User: The target is a TOBE domain-containing protein from Thalassospira: MNLLPGQAIGRDDIKSVGIRPEHLETHMENGKWAARAGVIENLGSDTVVYMETDDFGSVTVRLPGHHPLRTGDRVFLTPDEKHLHLFGKDGRKIHAKDALSAPAT

The starting antibody Fv is: VH: QVQLQQSGAEVKKPGESLKISCEASGYTFTFYFIGWVRQMPGKGLEWMGIIYPSDSYTRYSPPFQGQVTITADRSITTAYLEWSSLKASDTAMYYCAREGSGSVFEVLDPWGQGTLVTVSS VL: DIQMTQSPDSLAVSLGERATINCESSQTLYDEDIEENFLAWYQQKPGQPPKLLISWASNRASGVPDRFSGSGSGTSFTLTISSLQAEDVAVYYCQQDYSGRYTFGQGTRLEIK

Modelled complex:
Amino acid sequence: MNLLPGQAIGRDDIKSVGIRPEHLETHMENGKWAARAGVIENLGSDTVVYMETDDFGSVTVRLPGHHPLRTGDRVFLTPDEKHLHLFGKDGRKIHAKDALSAPAT
Amino acid sequence: QVQLQQSGAEVKKPGESLKISCEASGYTFTFYFIGWVRQMPGKGLEWMGIIYPSDSYTRYSPPFQGQVTITADRSITTAYLEWSSLKASDTAMYYCAREGSGSVFEVLDPWGQGTLVTVSS
Amino acid sequence: DIQMTQSPDSLAVSLGERATINCESSQTLYDEDIEENFLAWYQQKPGQPPKLLISWASNRASGVPDRFSGSGSGTSFTLTISSLQAEDVAVYYCQQDYSGRYTFGQGTRLEIK
């Protein structure tokens, strides 16, 4: 589970946002979070990449199969919004329906 | 390199006020909570409370509610822990720590070096 | 609040041997939706601030040697040092963040036998 500050999704009214490594899309051209590929682990059926985002710290991405990424590649990460886990300022989980109805940027 | 630099050791008498500081660098100060942790001599770690510097939202552990004040100054990326009237039982090491990092769940990382506060008559 | 109880309170282990530290929570730390345990381990060497070792019960933090591993789920968790080194002399703390309030175990002091 990756955990980023609420600002990663434009929310200053929440503590953090969680996203699993397999629910991050990796693109070479554009996306929500700019990052740089670090260590790459090929696990046979999956590739695990340790990414350093420009603004929100490190994240782990799990990609299906063999992936042509190389250490140092500039990439862009986009979370699958249906799989976001939100935590309020009190540290408690926010249900996705309630979070999506809040005014956000 | 994310760093938290705390103010120096303090020697105080009961009844005096005190404000200790925690200066953050190497990250966007308004994106993360900062927590304060007490460690009494020879004892374990006790969470005191947190602040969100963006809007000064604070939350205190019940034993510390009303006993200390946590504040932040965004213009100098600094959090503070303040006593209006120190007690001898406030003698302890005080740590600040940043809450959360990208690939880890919301834990305290990094920690400041600590500020030793000694309150004696 | 969720109570965190560590065992043993202190432990002496010979160099190169396995050290095992247990942590019990008064409530489950496992969240079914997130599929994670809200438990961390910290190391505090003498005269130093605490340092994060393990998050999500089993994930080593950056720069933590492979000899450190975390396991367990729900209410029972274990920190294991597979081959103790002299630099591992410290107090170890477990910590939960499931309730939105941090609580720490009382600490386990690890020494060389």
């Amino acid at each position: 589970m990756n955990l980023l500050p609420g600002q990663a999704i434009g929310r200053d009214d929440i503590k953090s946002v969680g996203i699993r490594p397999e629910h991050l899309e990796t693109h070479m051209e554009n996306g929500k979070w700019a990052a740089r590929a670090g260590v790459i682990e090929n696990l046979g059926s999956d590739t695990v990449v340790y990414m350093e985002t420009d603004d929100f710290g490190s994240v782990t991405v799990r990609l299906p199969g063999h992936h042509p990424l190389r250490t140092g590649d500039r990439v862009f990460l986009t979370p699958d919004e249906k799989h976001l886990h939100l935590f309020g300022k009190d540290g408690r989980k926010i249900h996705a329906k309630d979070a999506l109805s809040a005014p956000a940027t | 390199q994310v760093q938290l630099q705390q103010s120096g050791a303090e020697v105080k008498k009961p009844g005096e006020s005190l404000k200790i500081s925690c200066e953050a660098s190497g990250y966007t100060f308004t994106f993360y909570f900062i927590g304060w942790v007490r460690q009494m001599p020879g004892k374990g770690l006790e969470w005191m409370g947190i602040i969100y510097p963006s809007d000064s939202y604070t939350r205190y552990s019940p034993p510390f509610q009303g006993q200390v004040t946590i504040t932040a100054d965004r213009s100098i990326t600094t959090a503070y822990l303040e006593w209006s009237s120190l007690k001898a039982s406030d003698t302890a090491m005080y740590y600040c720590a940043r809450e959360g990092s990208g690939s880890v769940f919301e834990v305290l990382d990094p920690w400041g070096q600590g500020t030793l506060v000694t309150v004696s008559s | 609040d969720i109570q965190m109880t560590q065992s043993p309170d202190s432990l002496a282990v010979s160099l190169g041997e396995r050290a095992t530290i247990n942590c019990e929570s008064s409530q489950t730390l496992y969240d079914e939706d997130i599929e994670e345990n809200f438990l961390a381990w910290y190391q505090q060497k003498p005269g130093q601030p605490p340092k994060l070792l393990i998050s999500w019960a089993s994930n080593r933090a950056s720069g933590v040697p492979d000899r450190f591993s975390g396991s367990g789920s729900g209410t029972s968790f274990t920190l294991t040092i597979s081959s103790l080194q002299a630099e591992d002399v410290a107090v170890y703390y477990c910590q939960q963040d499931y309730s939105g309030r941090y609580t720490f175990g009382q600490g386990t002091r690890l020494e060389i036998k």

Where do they meet?

Model: Mostly on the target's strands and loops. VH covers Leu3, Pro5 and Phe56, along with the charged Asp12, Lys15 and Lys89. VL meets Met1, Arg20, Phe87 and Lys93. Numbering is sequential along each chain, and residues without a VH or VL label belong to the target. All structures and outcomes here are computed, and none is confirmed by experiment.

User: What does the first step, VH Y52F, do?

Model: Predicted binding is about the same, so the starting design remains the parent on which changes are made. This CDR-H2 ring still rests against Lys89 but loses its hydrogen bond and packing with Asp12, suggesting the hydroxyl is dispensable in this setting.

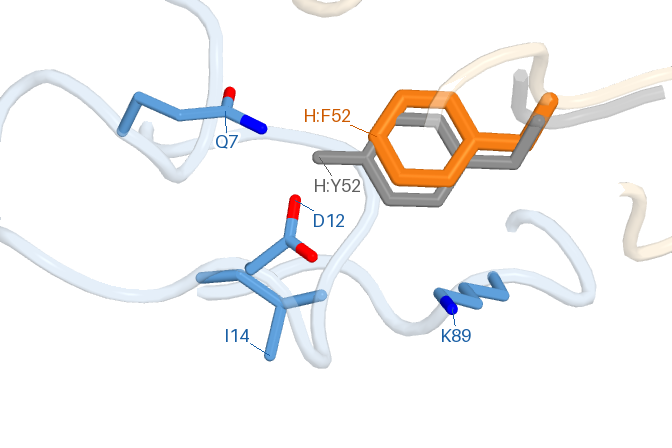
VH Y52F near target Asp12 and Lys89, with the old side chain gray, the new one orange and target residues blue. Each close-up shows one of several predicted models, with close polar atoms joined by dashes; the text counts only contacts that most of the models share.

User: And VH G102T with VL D31E?

Model: The pair is predicted to bind worse and is dropped. In CDR-H3, VH Thr102 makes its backbone hydrogen bond with Ser58 instead of Leu3. In CDR-L1, the longer VL Glu31 keeps its charge but loses the salt bridge to Lys93. Either shift could be responsible.

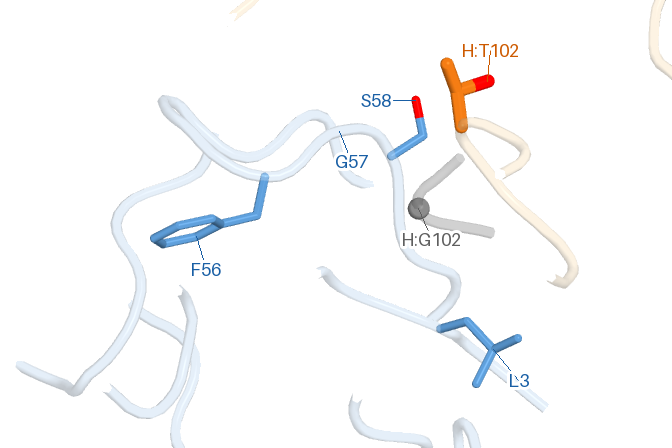
VH G102T near target Leu3 and Ser58.

User: What about VH F31Y/Y57L with VL D31Q?

Model: This scores below the parent. Both VH positions keep their packing partners, but neutral VL Gln31 cannot form the Lys93 salt bridge, and VH Arg59 loses its hydrogen bond to the Asp90 backbone. The missing charge is a plausible cause, though it is not isolated.

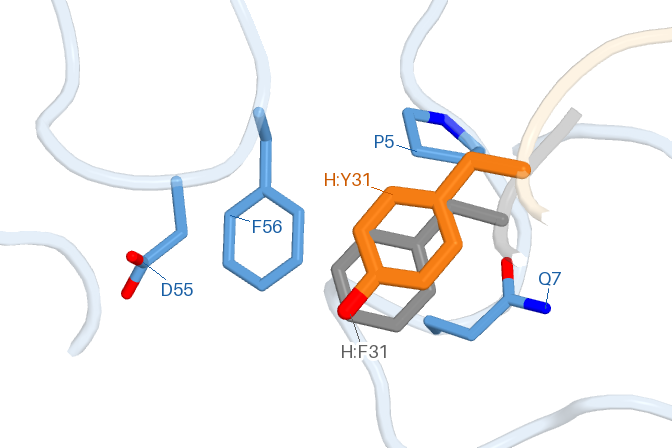
VH F31Y near target Pro5, Gln7 and Phe56.

User: How does VH Y52F fare alongside VL E36P?

Model: Predicted affinity falls, and no reliable pose emerges. In the parent, VL Glu36 pairs with Arg20 and hydrogen-bonds to the Met1 backbone. Since VH Y52F alone is neutral, proline is the likely cause, removing the charge and perhaps distorting CDR-L1.

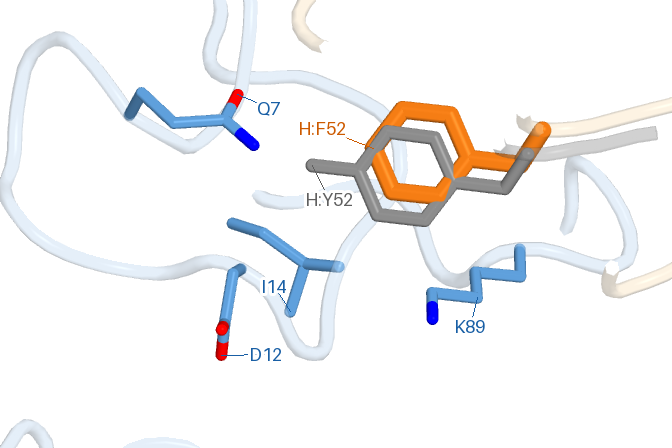
VH Y52F beside target Asp12 and Lys89.

User: What happens with VH S54N?

Model: It is predicted to improve binding and becomes the parent. VH Asn54 keeps serine's hydrogen bond to Asp12, while VH Tyr52 and VH Arg59 gain bonds to the backbones of Asp12 and Lys89, respectively. Farther off, VL Asp31 gains packing on Lys93 and VH Glu106 loses packing on Lys15. The longer amide may seat CDR-H2 more favorably.

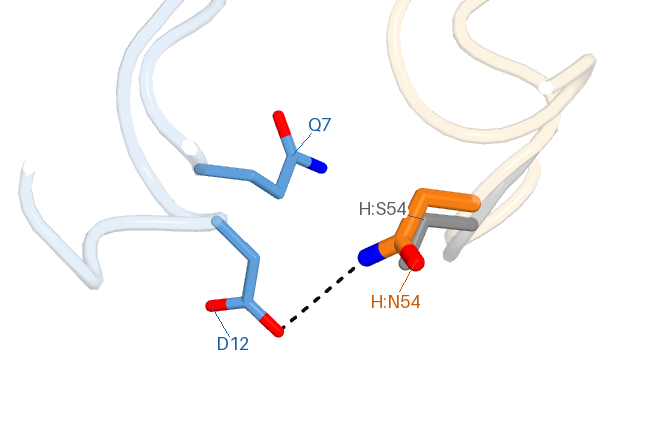
VH S54N near target Gln7 and Asp12.

User: And VH D55L?

Model: That change is expected to hurt. VH Asp55 forms a salt bridge with Lys89, whereas the leucine lies against the target's Tyr50 in a different binding pose. The charge pair may help hold CDR-H2 in register.

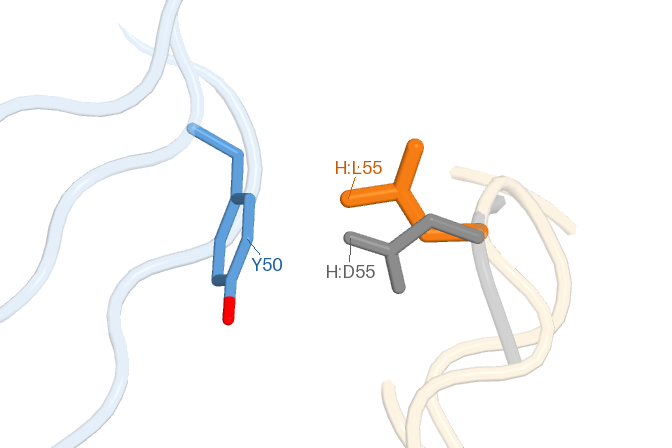
VH D55L near target Tyr50, with the old binder laid onto the new pose.

User: What comes of VH F31Y/S103E/F105G?

Model: Predicted affinity rises, and all three carry forward. VH Tyr31 keeps the aromatic packing on Pro5, Gln7 and Phe56. VH Glu103, like the parent's serine, only grazes the target. VH Gly105 gives up packing on Leu3, while VH Glu106 regains it on Lys15. Removing a bulky ring may let CDR-H3 settle, but the contacts do not clearly explain the gain.

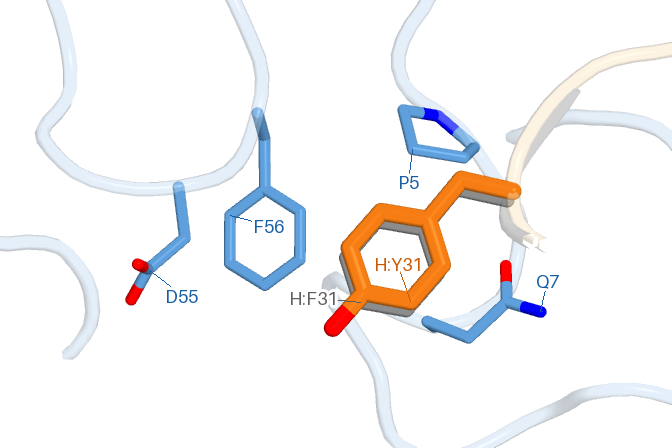
VH F31Y beside target Pro5, Gln7 and Phe56.

User: How about VL E36L/G100V?

Model: It is predicted to impair binding. VL Leu36 still touches Met1 but loses the hydrogen bond there and the Arg20 salt bridge, and VL Ile34 comes away from Phe87 and Lys93. New packing by VL Val100 in CDR-L3 against Asp90 and Arg92 apparently fails to compensate.

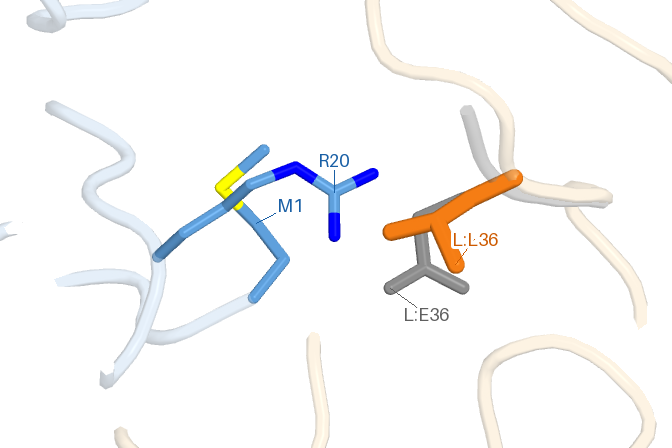
VL E36L near target Met1 and Arg20.

User: And VH Y32W/Y57F/S101R?

Model: The combination scores below the parent. VH Trp32 adds Phe56 to its Pro5 contact, VH Phe57 stays on Lys89, and VH Arg101 only brushes Leu3. These contacts offer no clear reason for the decline.

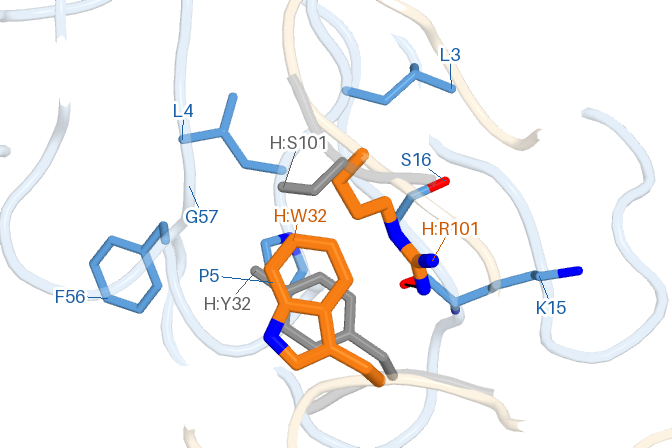
VH Y32W/S101R near target Leu3, Pro5 and Phe56.

User: What does VH D55T/G105R do?

Model: It is predicted to bind far worse, with no dependable pose. Threonine removes the acid that pairs with Lys89, and arginine puts a long cation where glycine skims the hydrophobic Leu3. Both could be unfavorable on this lysine-rich surface.

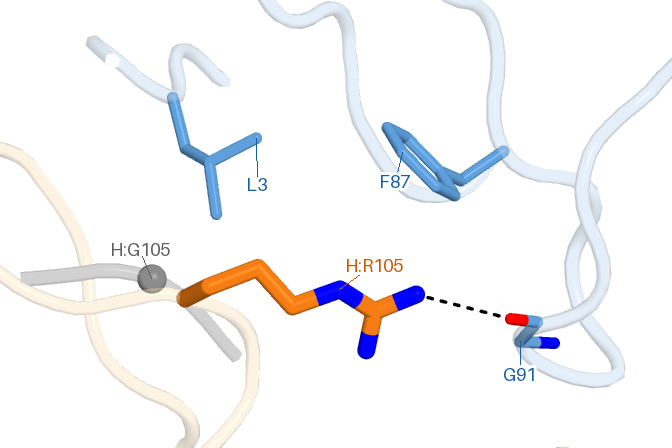
VH G105R near target Leu3, Phe87 and Gly91.

User: What about VH Y31N with VL I34V/G100Y?

Model: Predicted affinity falls steeply, and the binder's placement is uncertain. The changes remove the ring over Pro5 and Phe56, shorten the side chain against Met1, Phe87 and Lys93, and add bulk near Asp90. Lost packing and crowding are both possible.

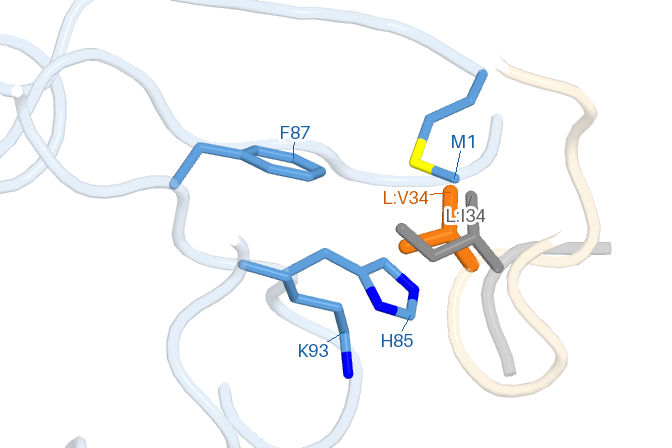
VL I34V near target Met1, His85, Phe87 and Lys93.

User: And VH Y31W/E99Q/G102W?

Model: This scores far below the parent and gives no trustworthy pose. Glutamine cannot keep the salt bridge from VH Glu99 to Lys15. Tryptophan may be too large beside Pro5, or where VH Gly102 approaches Leu3 backbone to backbone. Their effects cannot be separated.

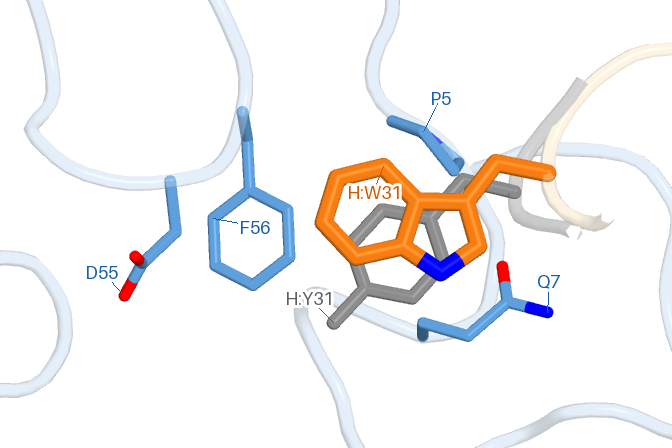
VH Y31W near target Pro5, Gln7 and Phe56.

User: How does VH F33W fare?

Model: It is predicted to bind worse. Both rings at this CDR-H1 position lie against Lys15 and Lys89, so the contacts leave the result unexplained. The smaller phenyl ring may simply fit the lysines' hydrocarbon stems better.

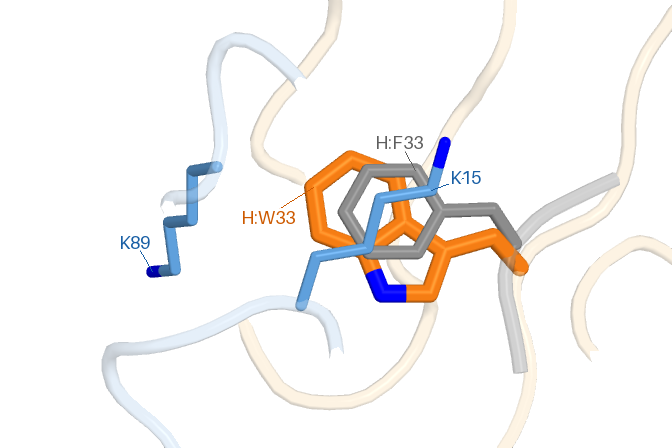
VH F33W near target Lys15 and Lys89.

User: What happens with VH G102S and VL E36K?

Model: Together they are expected to hurt badly. VH Ser102 keeps the Leu3 backbone bond and adds a bond to Ser58. VL Lys36, however, loses the Met1 hydrogen bond and replaces Arg20's acidic partner with a like charge. Two CDR-H2 hydrogen bonds to Asp12 also disappear. Charge reversal is the likelier culprit, consistent with the other replacements of VL Glu36.

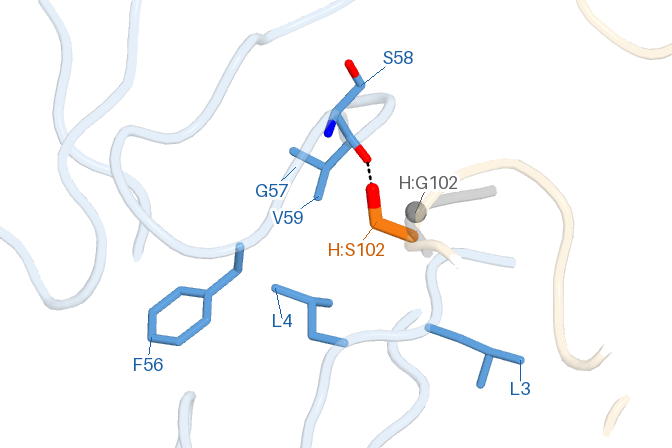
VH G102S near target Leu3 and Ser58.

User: And VH Y31E/S101R?

Model: Predicted affinity falls sharply. VH Glu31 retains Pro5 but loses Gln7 and Phe56, and the same two bonds to Asp12 vanish, although VH Arg101 gains packing on Leu3. A flexible acid probably covers this patch less well than a ring, but the arginine may share the blame.

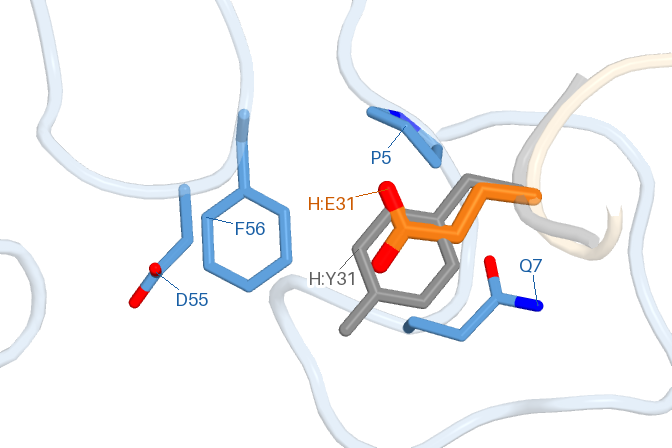
VH Y31E near target Pro5, Gln7 and Phe56.

User: What about VH Y52K/Y57K?

Model: The pair is predicted to impair binding severely, leaving the pose unresolved. Both tyrosines flank Lys89 in the parent, and VH Tyr52 also hydrogen-bonds to Gln7 and Asp12. Lysines plausibly trade that aromatic packing for repulsion from Lys89.

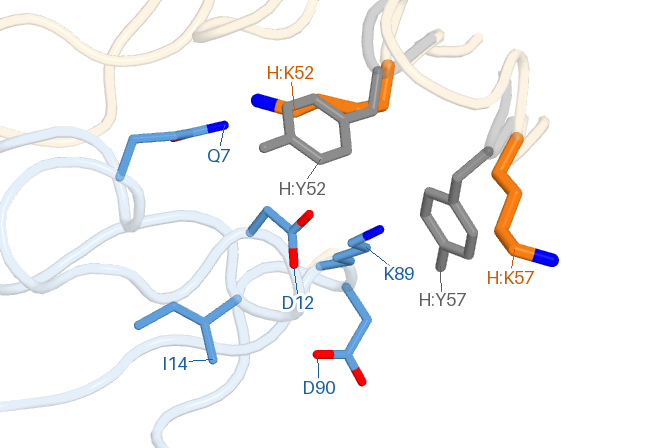
VH Y52K/Y57K near target Gln7, Asp12 and Lys89.

User: How does VH E106I with VL S99D do?

Model: It is predicted to bind better and becomes the parent. VH Ile106 gives up glutamate's Lys15 salt bridge and Ser16 hydrogen bond and hardly reaches Leu3. VL Asp99, like serine, sits at the fringe near Arg92, where its charge may be welcome. Elsewhere, VH Tyr32 gains a bond to the Phe56 backbone and VH Glu103 settles against Thr60. The benefit may be indirect, and neither change can be credited alone.

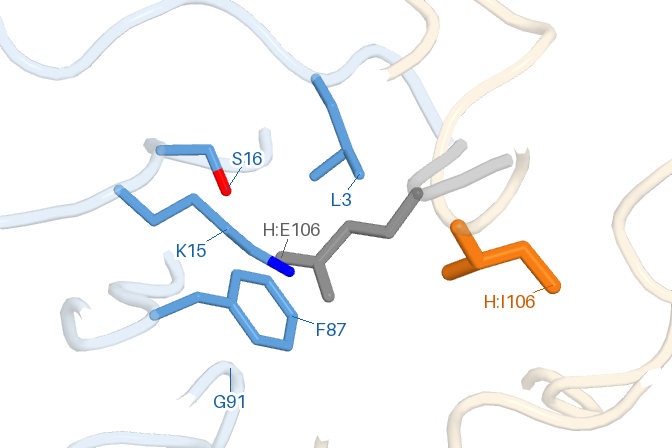
VH E106I near target Leu3, Lys15 and Ser16.

User: And VH T28K with VL D97N?

Model: This scores level with the parent, which is kept. VH Lys28 comes just within reach of the target's Asp55, where threonine has no steady contact. VL Asn97 loses a salt bridge to Lys15, and the contacts just gained with Phe56 and Thr60 go too. That bridge may be dispensable, or the changes may offset each other.

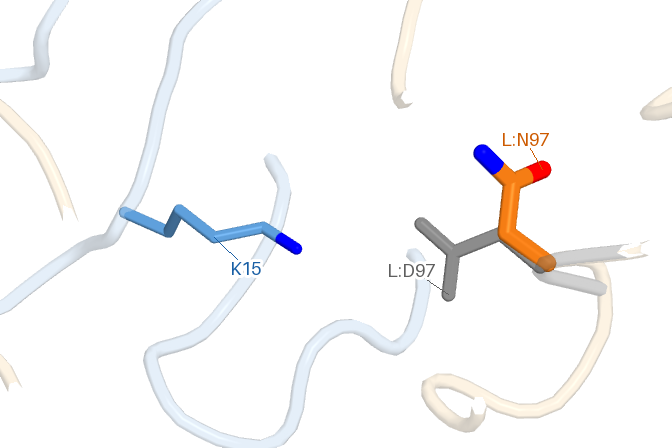
VL D97N near target Lys15.

User: Which design is best overall?

Model: The one carrying VH F31Y/S54N/S103E/F105G/E106I and VL S99D. It is predicted to bind far better than the start, with a confidently modelled interface. Its sequence is: VH: QVQLQQSGAEVKKPGESLKISCEASGYTFTYYFIGWVRQMPGKGLEWMGIIYPNDSYTRYSPPFQGQVTITADRSITTAYLEWSSLKASDTAMYYCAREGSGEVGIVLDPWGQGTLVTVSS VL: DIQMTQSPDSLAVSLGERATINCESSQTLYDEDIEENFLAWYQQKPGQPPKLLISWASNRASGVPDRFSGSGSGTSFTLTISSLQAEDVAVYYCQQDYDGRYTFGQGTRLEIK

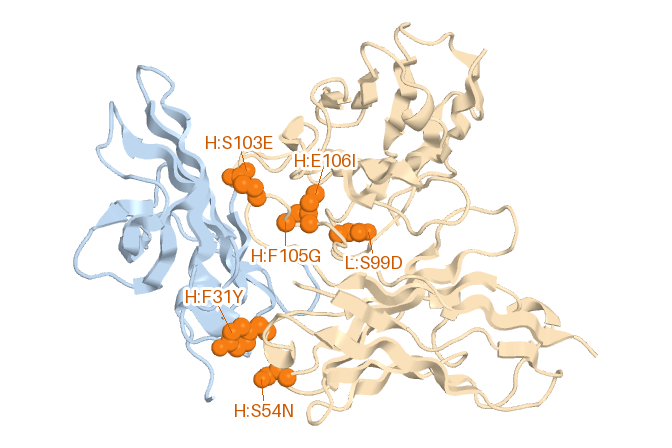
The final complex, with the target pale blue, the binder pale orange and side chains that differ from the start as orange spheres.

User: What does this target want from a binder?

Model: The predictions favor acids facing its basic residues: VH Asp55 at Lys89, VH Glu99 at Lys15, VL Glu36 at Arg20, and VL Asp31 and VL Asp33 at Lys93. Of these, only VH Asp55 is changed in isolation, and VL Asp33 is never varied.

They also favor fitted packing: tyrosine or phenylalanine at VH 31 over Pro5 and Phe56, VH Phe33 against Lys15 and Lys89, rings at VH 52 and VH 57 around Lys89, and VL Ile34 against Phe87. Asparagine is preferred over serine at VH 54, beside Asp12. In CDR-H3, the favored design keeps VH Gly102 bonded to the Leu3 backbone, yet does without the ring at VH 105 and the acid at VH 106, so not every contact needs preserving.

The predictions argue against tryptophan at VH 33 and, on the evidence of combined changes, against stripping the ring from VH 31, removing the acid that faces Arg20, or placing lysines beside Arg20 and Lys89.